# Mutating an antibody Fv against a bacterial translation initiation inhibitor

The target, a translation initiation inhibitor from Pseudomonadota: MADTIPVDLPQLAQPFSWATRAAGLMFTGHGPVDASGAIAGDTMTEQARITLDNLAKAVAAAGATMDDVAQVLVYLSDVKAMPDFDAEYRRHFRAPYPNRTCVGVQGFAHPAMRVELVAYVALPAERA

The starting Fv, with its heavy and light variable domains: VH: QVQLVQSGAEVKKPGASVKVSCKAFGYKYTSKLTHWVRQAPGQGLEWVGWILLSDGKTNYAQKFQGRVTMTRDTSISTAYMELSRLRSDDTAVYYCAREKEILQPMAIWGQGTMVTVSS VL: DIQMTQSPSSVSASVGDRVTIACRASESVDDYLNWYQQRPGKAPQLLIYAASFLQSGVPSRFSGSGSGTDFTLTINSLQPEDFATYYCQQHKNWKATFGGGTKLEIK

In silico complex, binder last:
């Protein structure tokens, strides 16, 4: 059974954990959720920033840094907004970048969402 | 702190259209659903549909497809609902209600707008 | 369309009583079920969301339970200000349907 990683993000009534760990990896998924648990950001730029800031908070809670992120799966409502997403992404990551796939999707759990991502983080062996 | 203020009462004849407004105060973003709900005198609540202010996406109840149009003006944080080809049974109080988060789709309500359709 | 059936349509009770209101969905709505209170001449107010969570500022004498198709709202130790009509509302798949309402009258 995977262990839950506590993260200083809003405790929501929805059935999920912000982050879990198993087999030396952290599993975490994020969207543009503000401190109240609501969708925030009107543009891809704003939503990307909020989403990536949430990821960074979760990664730090696991005792890791963004340099420890091994893979990112990016889901966008419109692939034509990828340049706006990438501009914010480059502010959170540096070369050498994690492995990444970015795809367009038909929709998300909330109609206002423009972006969601999943990240896998390599955790230090001693953290266990 | 977050408040919805609706336009005033309307009296219309059958066959006309009505456009009700709902202005939001205290919001930072427009990425929230605004719902419209009506209540005929002495009756229960009936969902009309929603509009997403940030991009104008809409979802209408099937009963109102083809007669309702929802629009918005983000520069003044205002949603609109227009109902066409009015009938006497469209007489109701029309409410706007705004989402707080995913599980609270109608957490904040406007004061209501009475629309009376009479011949 | 998901149909929501509320019962009873009205109830009379005394201050201090326990009142239970039922809501049944025609198909599973999971926990996407809310309860609203509407006082005469006023807009509805959110009371309970996700079947069982109290909205901020709602007294603890209100509680909700159930999941799937069968839900209940319970008011313990009824107070005079609880005179109102109560509505359940599902919002699965971002479409909403309200129950027919339950009018609560205080003796």
């Amino acid at each position: 059974m995977a262990d839950t990683i506590p993260v200083d993000l809003p405790q929501l009534a929805q059935p999920f954990s912000w982050a879990t760990r198993a087999a030396g990896l952290m599993f975490t998924g994020h969207g543009p959720v503000d401190a109240s648990g609501a969708i925030a950001g009107d543009t891809m730029t704003e939503q990307a920033r909020i989403t990536l800031d949430n990821l960074a908070k979760a990664v730090a809670a696991a005792g890791a840094t963004m340099d420890d992120v091994a893979q990112v799966l990016v889901y966008l409502s419109d692939v034509k907004a990828m340049p706006d997403f990438d501009a914010e992404y480059r502010r959170h990551f540096r070369a050498p970048y994690p492995n990444r796939t970015c795809v367009g999707v038909q929709g998300f759990a909330h109609p206002a969402m423009r972006v969601e991502l999943v990240a896998y983080v390599a955790l230090p062996a001693e953290r266990a | 702190q977050v408040q919805l203020v609706q336009s005033g009462a309307e009296v219309k004849k059958p066959g006309a259209s009505v456009k009700v407004s709902c202005k939001a105060f205290g919001y930072k973003y427009t990425s929230k659903l605004t719902h419209w709900v009506r209540q005929a005198p002495g009756q229960g609540l009936e969902w009309v549909g929603w509009i997403l202010l940030s991009d104008g996406k809409t979802n209408y109840a099937q009963k109102f497809q083809g007669r309702v149009t929802m629009t918005r003006d983000t520069s003044i944080s205002t949603a609109y609902m227009e109902l066409s080809r009015l009938r006497s049974d469209d007489t109701a109080v029309y409410y706007c209600a705004r989402e707080k988060e995913i599980l609270q789709p109608m957490a904040i309500w406007g004061q209501g707008t009475m629309v009376t359709v009479s011949s | 369309d998901i149909q929501m059936t509320q019962s009873p349509s009205s109830v009379s009770a005394s201050v201090g009583d326990r009142v239970t209101i039922a809501c049944r969905a025609s198909e599973s709505v999971d926990d996407y079920l809310n309860w609203y209170q509407q006082r005469p001449g006023k807009a509805p107010q959110l009371l309970i969301y996700a079947a069982s969570f109290l909205q901020s500022g709602v007294p603890s004498r209100f509680s909700g339970s159930g999941s799937g198709t069968d839900f209940t709202l319970t008011i313990n130790s009824l107070q005079p200000e609880d005179f109102a009509t109560y509505y359940c509302q599902q919002h699965k798949n971002w479409k909403a349907t309200f129950g027919g309402g339950t009018k609560l009258e205080i003796k």

The site consists mostly of three target loops, around Pro10 to Gln14, Ser36 to Asp42, and Ala109 to Arg114. Heavy CDR-H1 lies along the middle loop and hydrogen-bonds to its backbone and to Asp42. Heavy CDR-H2 and light CDR-L3 gather around target Pro111, heavy CDR-H3 reaches all three loops, and light CDR-L2 meets target Ala13.

Numbering runs sequentially along each chain and follows no antibody convention. All structures here are modeled, and the changes in binding are estimates that no experiment has tested.

## Trial 1: heavy E99T

Heavy Glu99, in CDR-H3, lies against target His110 and hydrogen-bonds to it. The E99T variant is predicted to lose a great deal of affinity, so the starting design remains the running best.

The variant cannot be placed reliably on the target, which leaves no new contacts to inspect. Threonine is shorter and uncharged, and probably cannot replace the carboxylate as a partner for the imidazole.

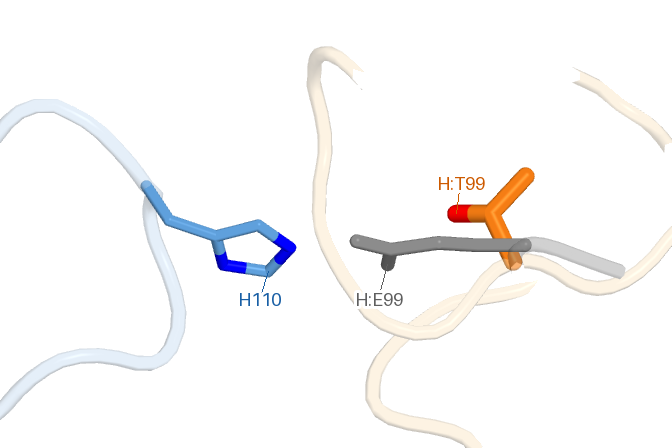
Heavy E99T beside target His110, overlaid on the earlier design's pose, with the old side chain gray, the new one orange and the target blue. The close-ups each come from a single predicted structure, whose polar contacts are dashed; the text counts only contacts that most of the models share.

## Trial 2: heavy L33R

Heavy Leu33, in CDR-H1, makes a nonpolar contact with target Pro111. L33R may render the binder far less potent at binding than the running best, and it is dropped.

No dependable binding geometry emerges. A long, charged side chain presumably fits badly beside a proline ring, which offers nothing to make up for the water it would shed.

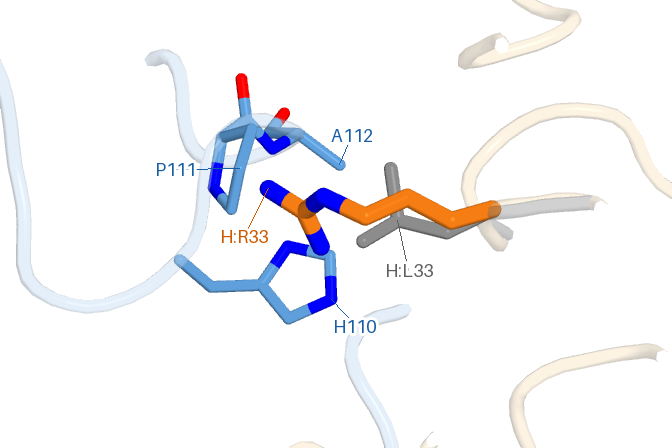
Heavy L33R overlaid on the earlier design's pose, with target His110, Pro111 and Ala112.

## Trial 3: heavy L33F

L33F puts an aromatic ring in place of the same leucine against target Pro111. Benchmarked against the running best, this variant ranks lower for predicted binding, and the leucine stays.

Heavy Phe33 touches both target His110 and Pro111, and heavy Leu52 now reaches Pro111 too. These added contacts do not explain the loss, though the rigid ring may be harder to accommodate than leucine.

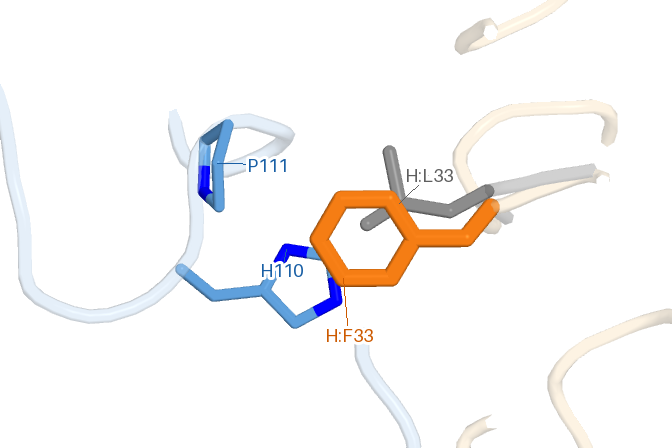
Heavy L33F with target His110 and Pro111.

## Trial 4: heavy E99Y

E99Y exchanges the carboxylate bonded to target His110 for a phenol. In predicted binding, the variant is severely impaired, and it is set aside.

Its placement on the target is uncertain. Tyrosine can hydrogen-bond, but it is bulky and neutral. With both a small and a large hydroxyl-bearing residue failing, a polar group alone seems insufficient here.

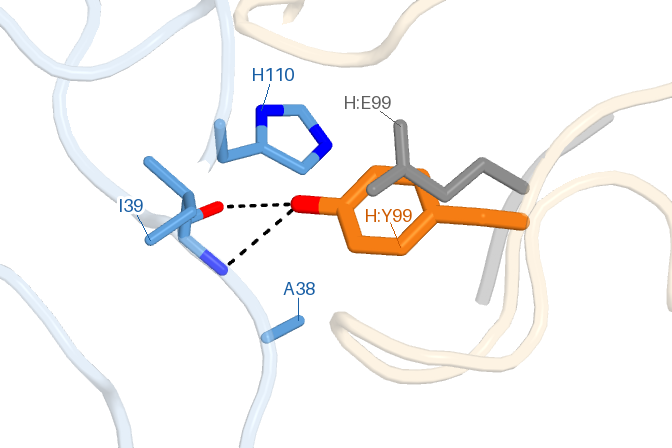
Heavy E99Y with target Ala38, Ile39 and His110.

## Trial 5: heavy I102N

Heavy Ile102, in CDR-H3, rests against target Gln14 and His110. When the binder is modified by I102N, its computed affinity holds about steady, and the running best is unchanged.

Asparagine keeps the contact with target His110 and gives up the one with Gln14. Neither that second contact nor the isoleucine's hydrophobicity appears to matter much.

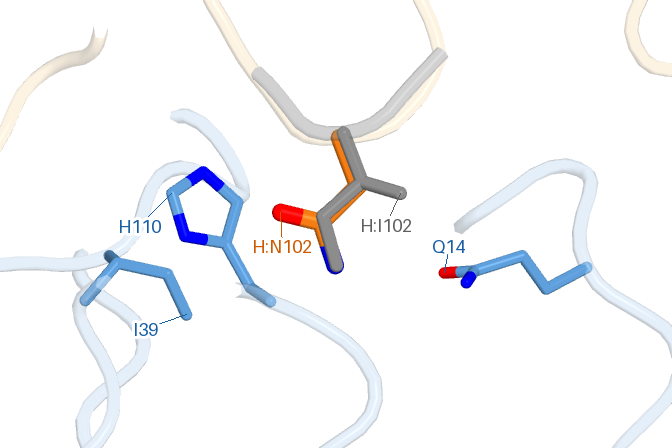
Heavy I102N with target Gln14, Ile39 and His110.

## Trial 6: heavy M106L

Heavy Met106 belongs to CDR-H3 but has no persistent contact with the target. The M106L variant is expected to keep roughly the same affinity, and it is not carried forward.

Leucine does not engage the target either. Exchanging similar hydrophobic residues away from the contact surface probably leaves the loop much as it was.

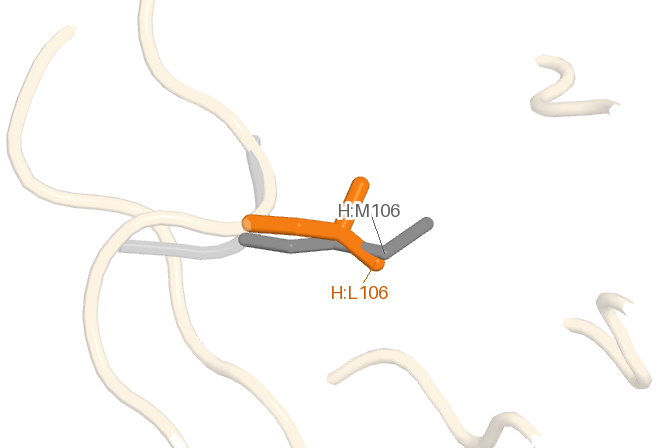
Heavy M106L, with no target residue near enough to draw.

## Trial 7: heavy I102T

I102T returns to the isoleucine lying on target Gln14 and His110, keeping its beta branch in a smaller, more polar residue. The mutation may leave the binder about as potent at binding as the running best, which retains isoleucine.

Like asparagine, threonine holds on to target His110 alone. The agreement suggests that this position tolerates modest changes in size and polarity.

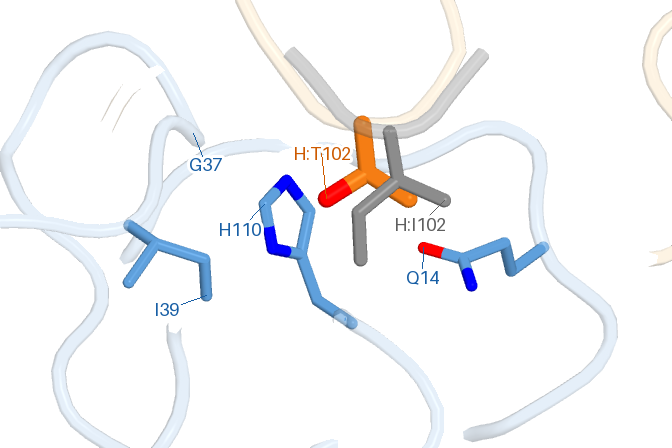
Heavy I102T with target Gln14, Gly37, Ile39 and His110.

## Trial 8: heavy T30N

Heavy Thr30, in CDR-H1, hydrogen-bonds to target Asp42 through both its backbone and its hydroxyl. Set against the running best, the T30N variant ranks higher for predicted binding and takes its place.

Heavy Asn30 keeps only the backbone bond. Nearby, however, heavy Ser31 gains a hydrogen bond to the backbone of target Ile39, and heavy Ser54 settles against target Asp42. The benefit is therefore likely to be indirect: removing the beta branch may let CDR-H1 and its neighbors seat more closely.

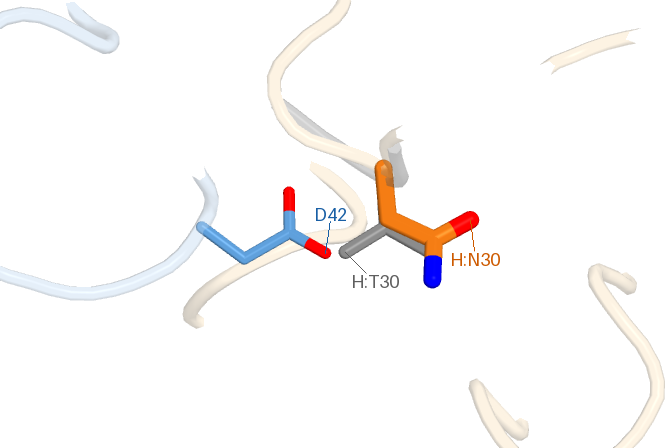
Heavy T30N with target Asp42.

## Trial 9: heavy D55Y

Heavy Asp55, in CDR-H2, only grazes target Arg114. As far as modeled binding goes, the D55Y variant is impaired, so the aspartate is retained.

Tyrosine makes fuller contact with the arginine, but the negative charge is gone. Electrostatic attraction needs no close contact, and it may be worth more here than the packing of a ring.

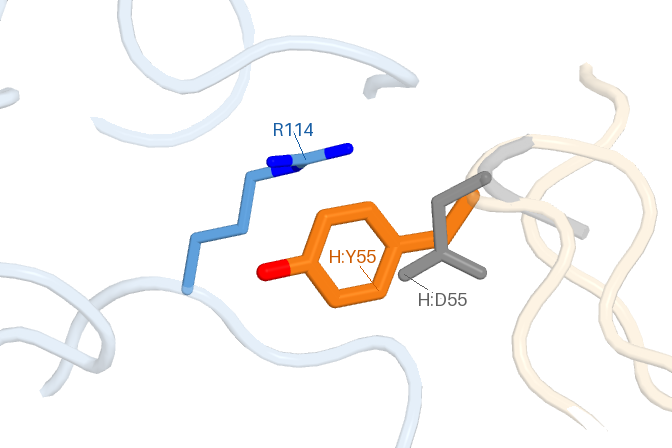
Heavy D55Y with target Arg114.

## Trial 10: heavy E101R

In the running best, heavy Glu101 of CDR-H3 just brushes target Gly37 and Ala38. With the binder modified by E101R, its predicted affinity rises, and T30N+E101R becomes the running best.

The arginine lies along target Gly37 and Ala38 and hydrogen-bonds to the backbones of Gln11 and Ser36, bridging two loops. Heavy Ile102 also gains a backbone-to-backbone bond with target Gly37, and heavy Tyr29 reaches target Glu46 in a helix. The likely advantage is that arginine's long arm delivers hydrogen-bond donors to backbone carbonyls, which glutamate cannot do.

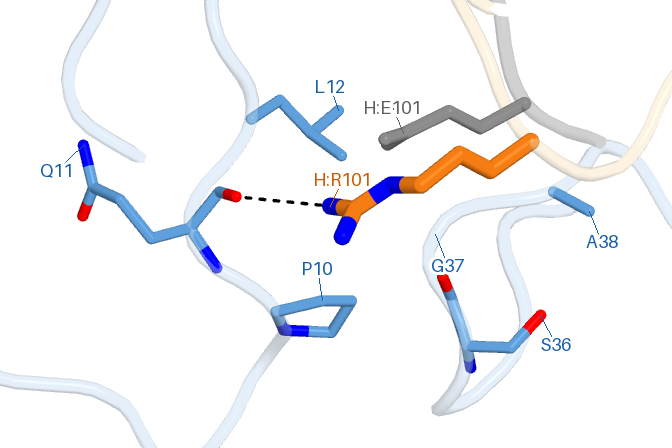
Heavy E101R with target Pro10, Gln11, Leu12, Ser36, Gly37 and Ala38.

## Trial 11: heavy S31D

Heavy Ser31 hydrogen-bonds to the backbones of target Ile39 and Gly41, while its own backbone bonds to target Asp42. The S31D variant loses affinity in the predictions and is discarded.

Aspartate keeps the backbone bond and finds a new partner in target Gln47, but it loses both of the serine's other bonds and presses against target Asp42. Giving up a well-placed hydroxyl and bringing two negative charges together probably both contribute.

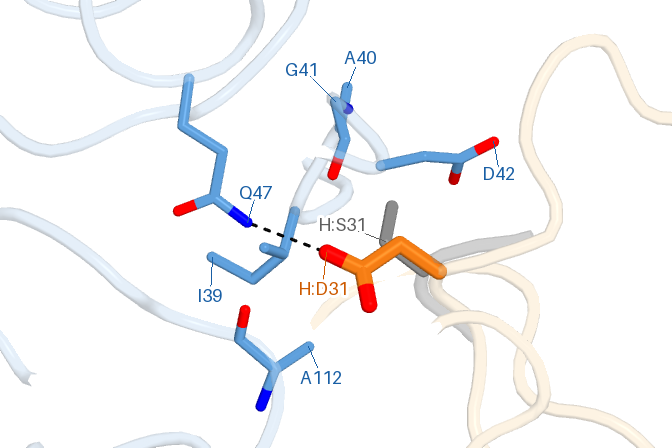
Heavy S31D with target Ile39, Ala40, Gly41, Asp42, Gln47 and Ala112.

## Trial 12: light F53M

Light Phe53, in CDR-L2, covers the methyl group of target Ala13. F53M is expected to leave the binder about equally potent at binding, and the running best stands.

Methionine makes only a glancing contact with the alanine. Since loosening it costs nothing evident, this small nonpolar patch probably contributes little.

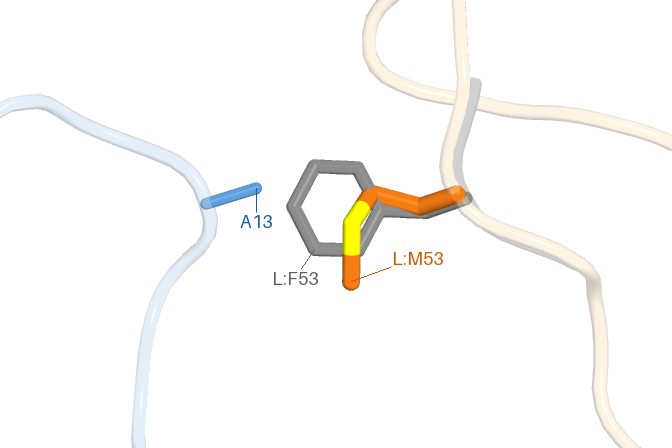
Light F53M with target Ala13.

## Trial 13: heavy E99Q

E99Q turns the carboxylate bonded to target His110 into an amide of nearly the same size and shape. Compared with the running best, the variant ranks far lower for computed binding, and glutamate stays.

Again the complex has no trustworthy geometry, but the comparison is informative. Glutamine has the same reach and can still hydrogen-bond, so the charged carboxylate itself seems to be required. It is the stronger acceptor, and it could form a salt bridge if the histidine is protonated.

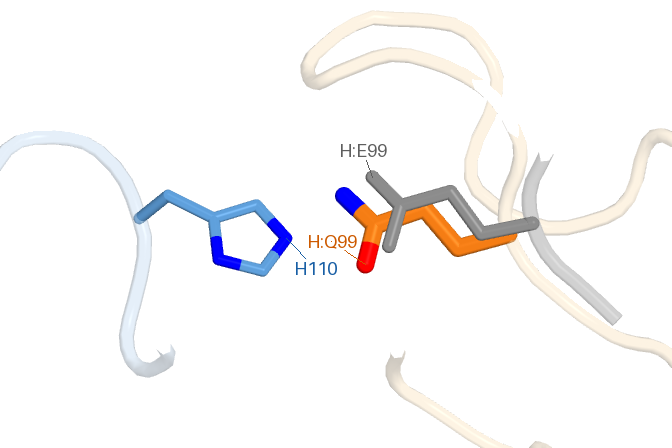
Heavy E99Q with target His110.

## Trial 14: light F53L

F53L replaces the ring over target Ala13 with a branched aliphatic group. Predicted binding is essentially unchanged, and the mutation is not adopted.

Leucine preserves the contact with the alanine. Taken with the methionine result, this suggests that aromaticity is unnecessary here, although only hydrophobic replacements have been tried.

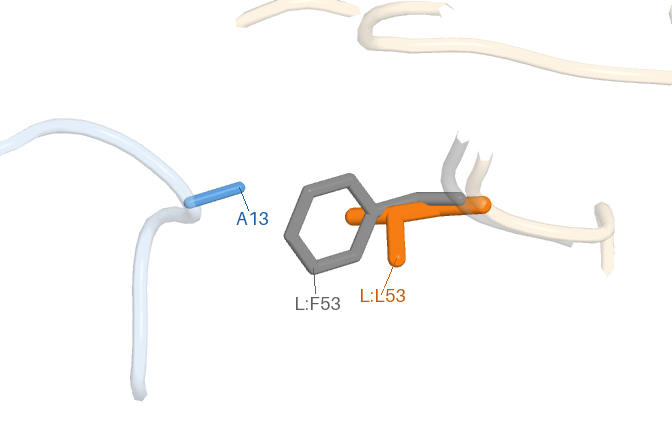
Light F53L with target Ala13.

## Trial 15: heavy W50D

Heavy Trp50, in CDR-H2, sits against the ring of target Pro111. Once W50D is introduced, the binder's modeled affinity falls, so the tryptophan is kept.

Aspartate makes no lasting contact with the target, and the effect spreads. Heavy Lys57 and light Trp94 lose their hydrogen bonds to the backbones of target Pro111 and Ala109, respectively, and heavy Ser54 leaves target Asp42. Aromatic rings are good partners for proline, and this indole may also brace the surrounding loops.

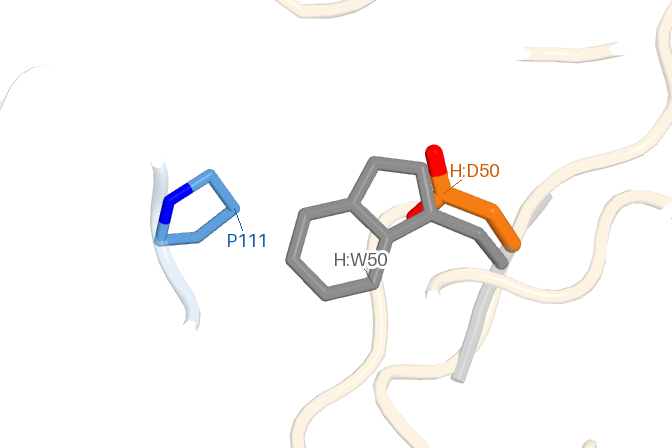
Heavy W50D with target Pro111.

## Trial 16: light W94V

Light Trp94, in CDR-L3, hydrogen-bonds to the backbone of target Ala109 and leans on His110 and Pro111. The W94V variant is predicted to keep about the same affinity, and it does not displace the running best.

Valine touches only target Pro111, and heavy Tyr29 loses its contact with target Glu46. The contacts do not explain why so much can go at no apparent cost. Perhaps covering the proline is the useful part of this residue's role.

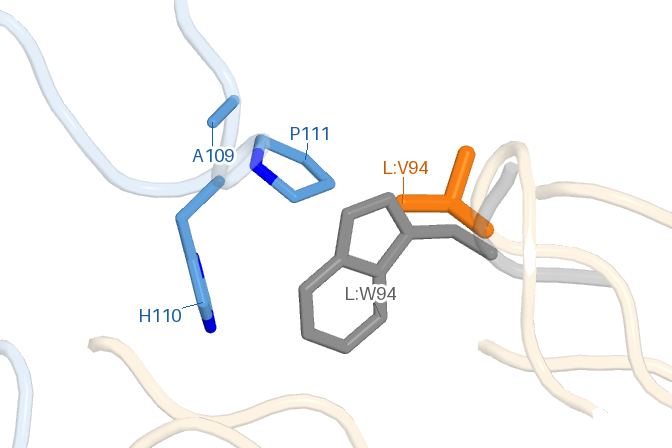
Light W94V with target Ala109, His110 and Pro111.

## Trial 17: heavy L33D

In the current running best, heavy Leu33 makes only faint contact with target His110. L33D may render the binder much less potent at binding, and it is rejected.

No reliable arrangement of the complex is found. Both charges have now fared very badly at this position, which points to a cost of burying charge beside target His110 and Pro111. A residue with little direct contact can still be hard to replace.

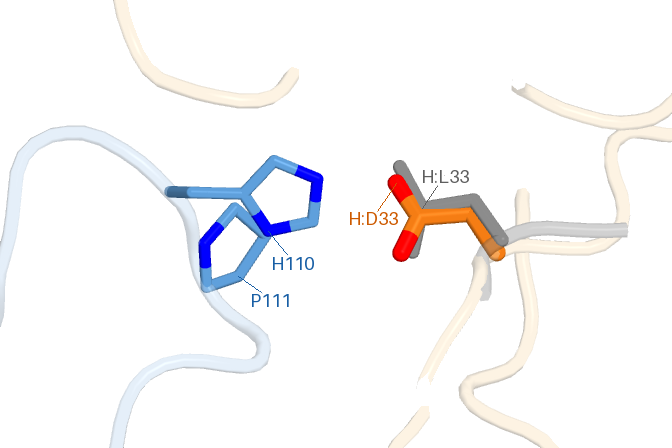
Heavy L33D with target His110 and Pro111.

## The final design and what the target wants

The overall best carries heavy T30N+E101R with the light chain unchanged. It is predicted to bind far better than the starting design, and its interface is modeled with confidence.

Its sequence: VH: QVQLVQSGAEVKKPGASVKVSCKAFGYKYNSKLTHWVRQAPGQGLEWVGWILLSDGKTNYAQKFQGRVTMTRDTSISTAYMELSRLRSDDTAVYYCAREKRILQPMAIWGQGTMVTVSS VL: DIQMTQSPSSVSASVGDRVTIACRASESVDDYLNWYQQRPGKAPQLLIYAASFLQSGVPSRFSGSGSGTDFTLTINSLQPEDFATYYCQQHKNWKATFGGGTKLEIK

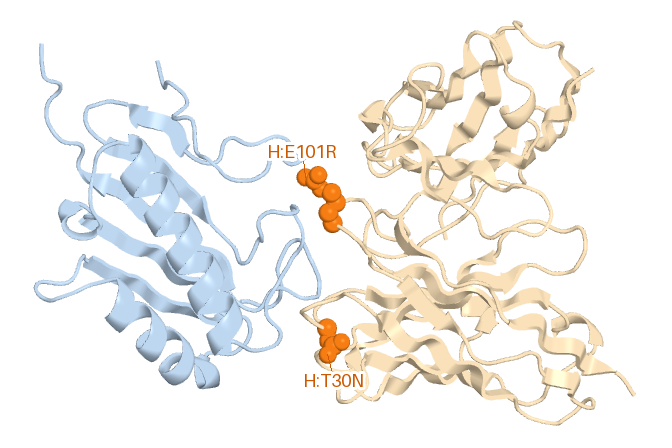
The whole final complex, with the target pale blue, the binder pale orange and the side chains of heavy T30N+E101R as orange spheres.

At target His110 and Pro111, the predictions favor a carboxylate with nonpolar neighbors. That means glutamate at heavy 99, where even glutamine falls far short, leucine at heavy 33, and tryptophan at heavy 50 against the proline. They argue against neutralizing heavy 99, placing either charge or a phenyl ring at heavy 33, or trading the heavy 50 indole for a small acid.

Along target Ser36 to Asp42, they favor hydrogen bonds to the backbone. Heavy 31 suits a small hydroxyl, whereas an acid there sits next to target Asp42. Asparagine at heavy 30 appears to help its neighbors engage, and arginine at heavy 101 ties this loop to target Gln11. Near target Arg114, aspartate is preferred to tyrosine at heavy 55.

Heavy 102 and 106 and light 53 and 94 accept the replacements tried without gain or loss. Extra contact from an aromatic ring is no guarantee of better predicted binding. The predictions instead favor preserving the chemistry around target His110 and Pro111 while supplying donors to the exposed backbone of the neighboring loops.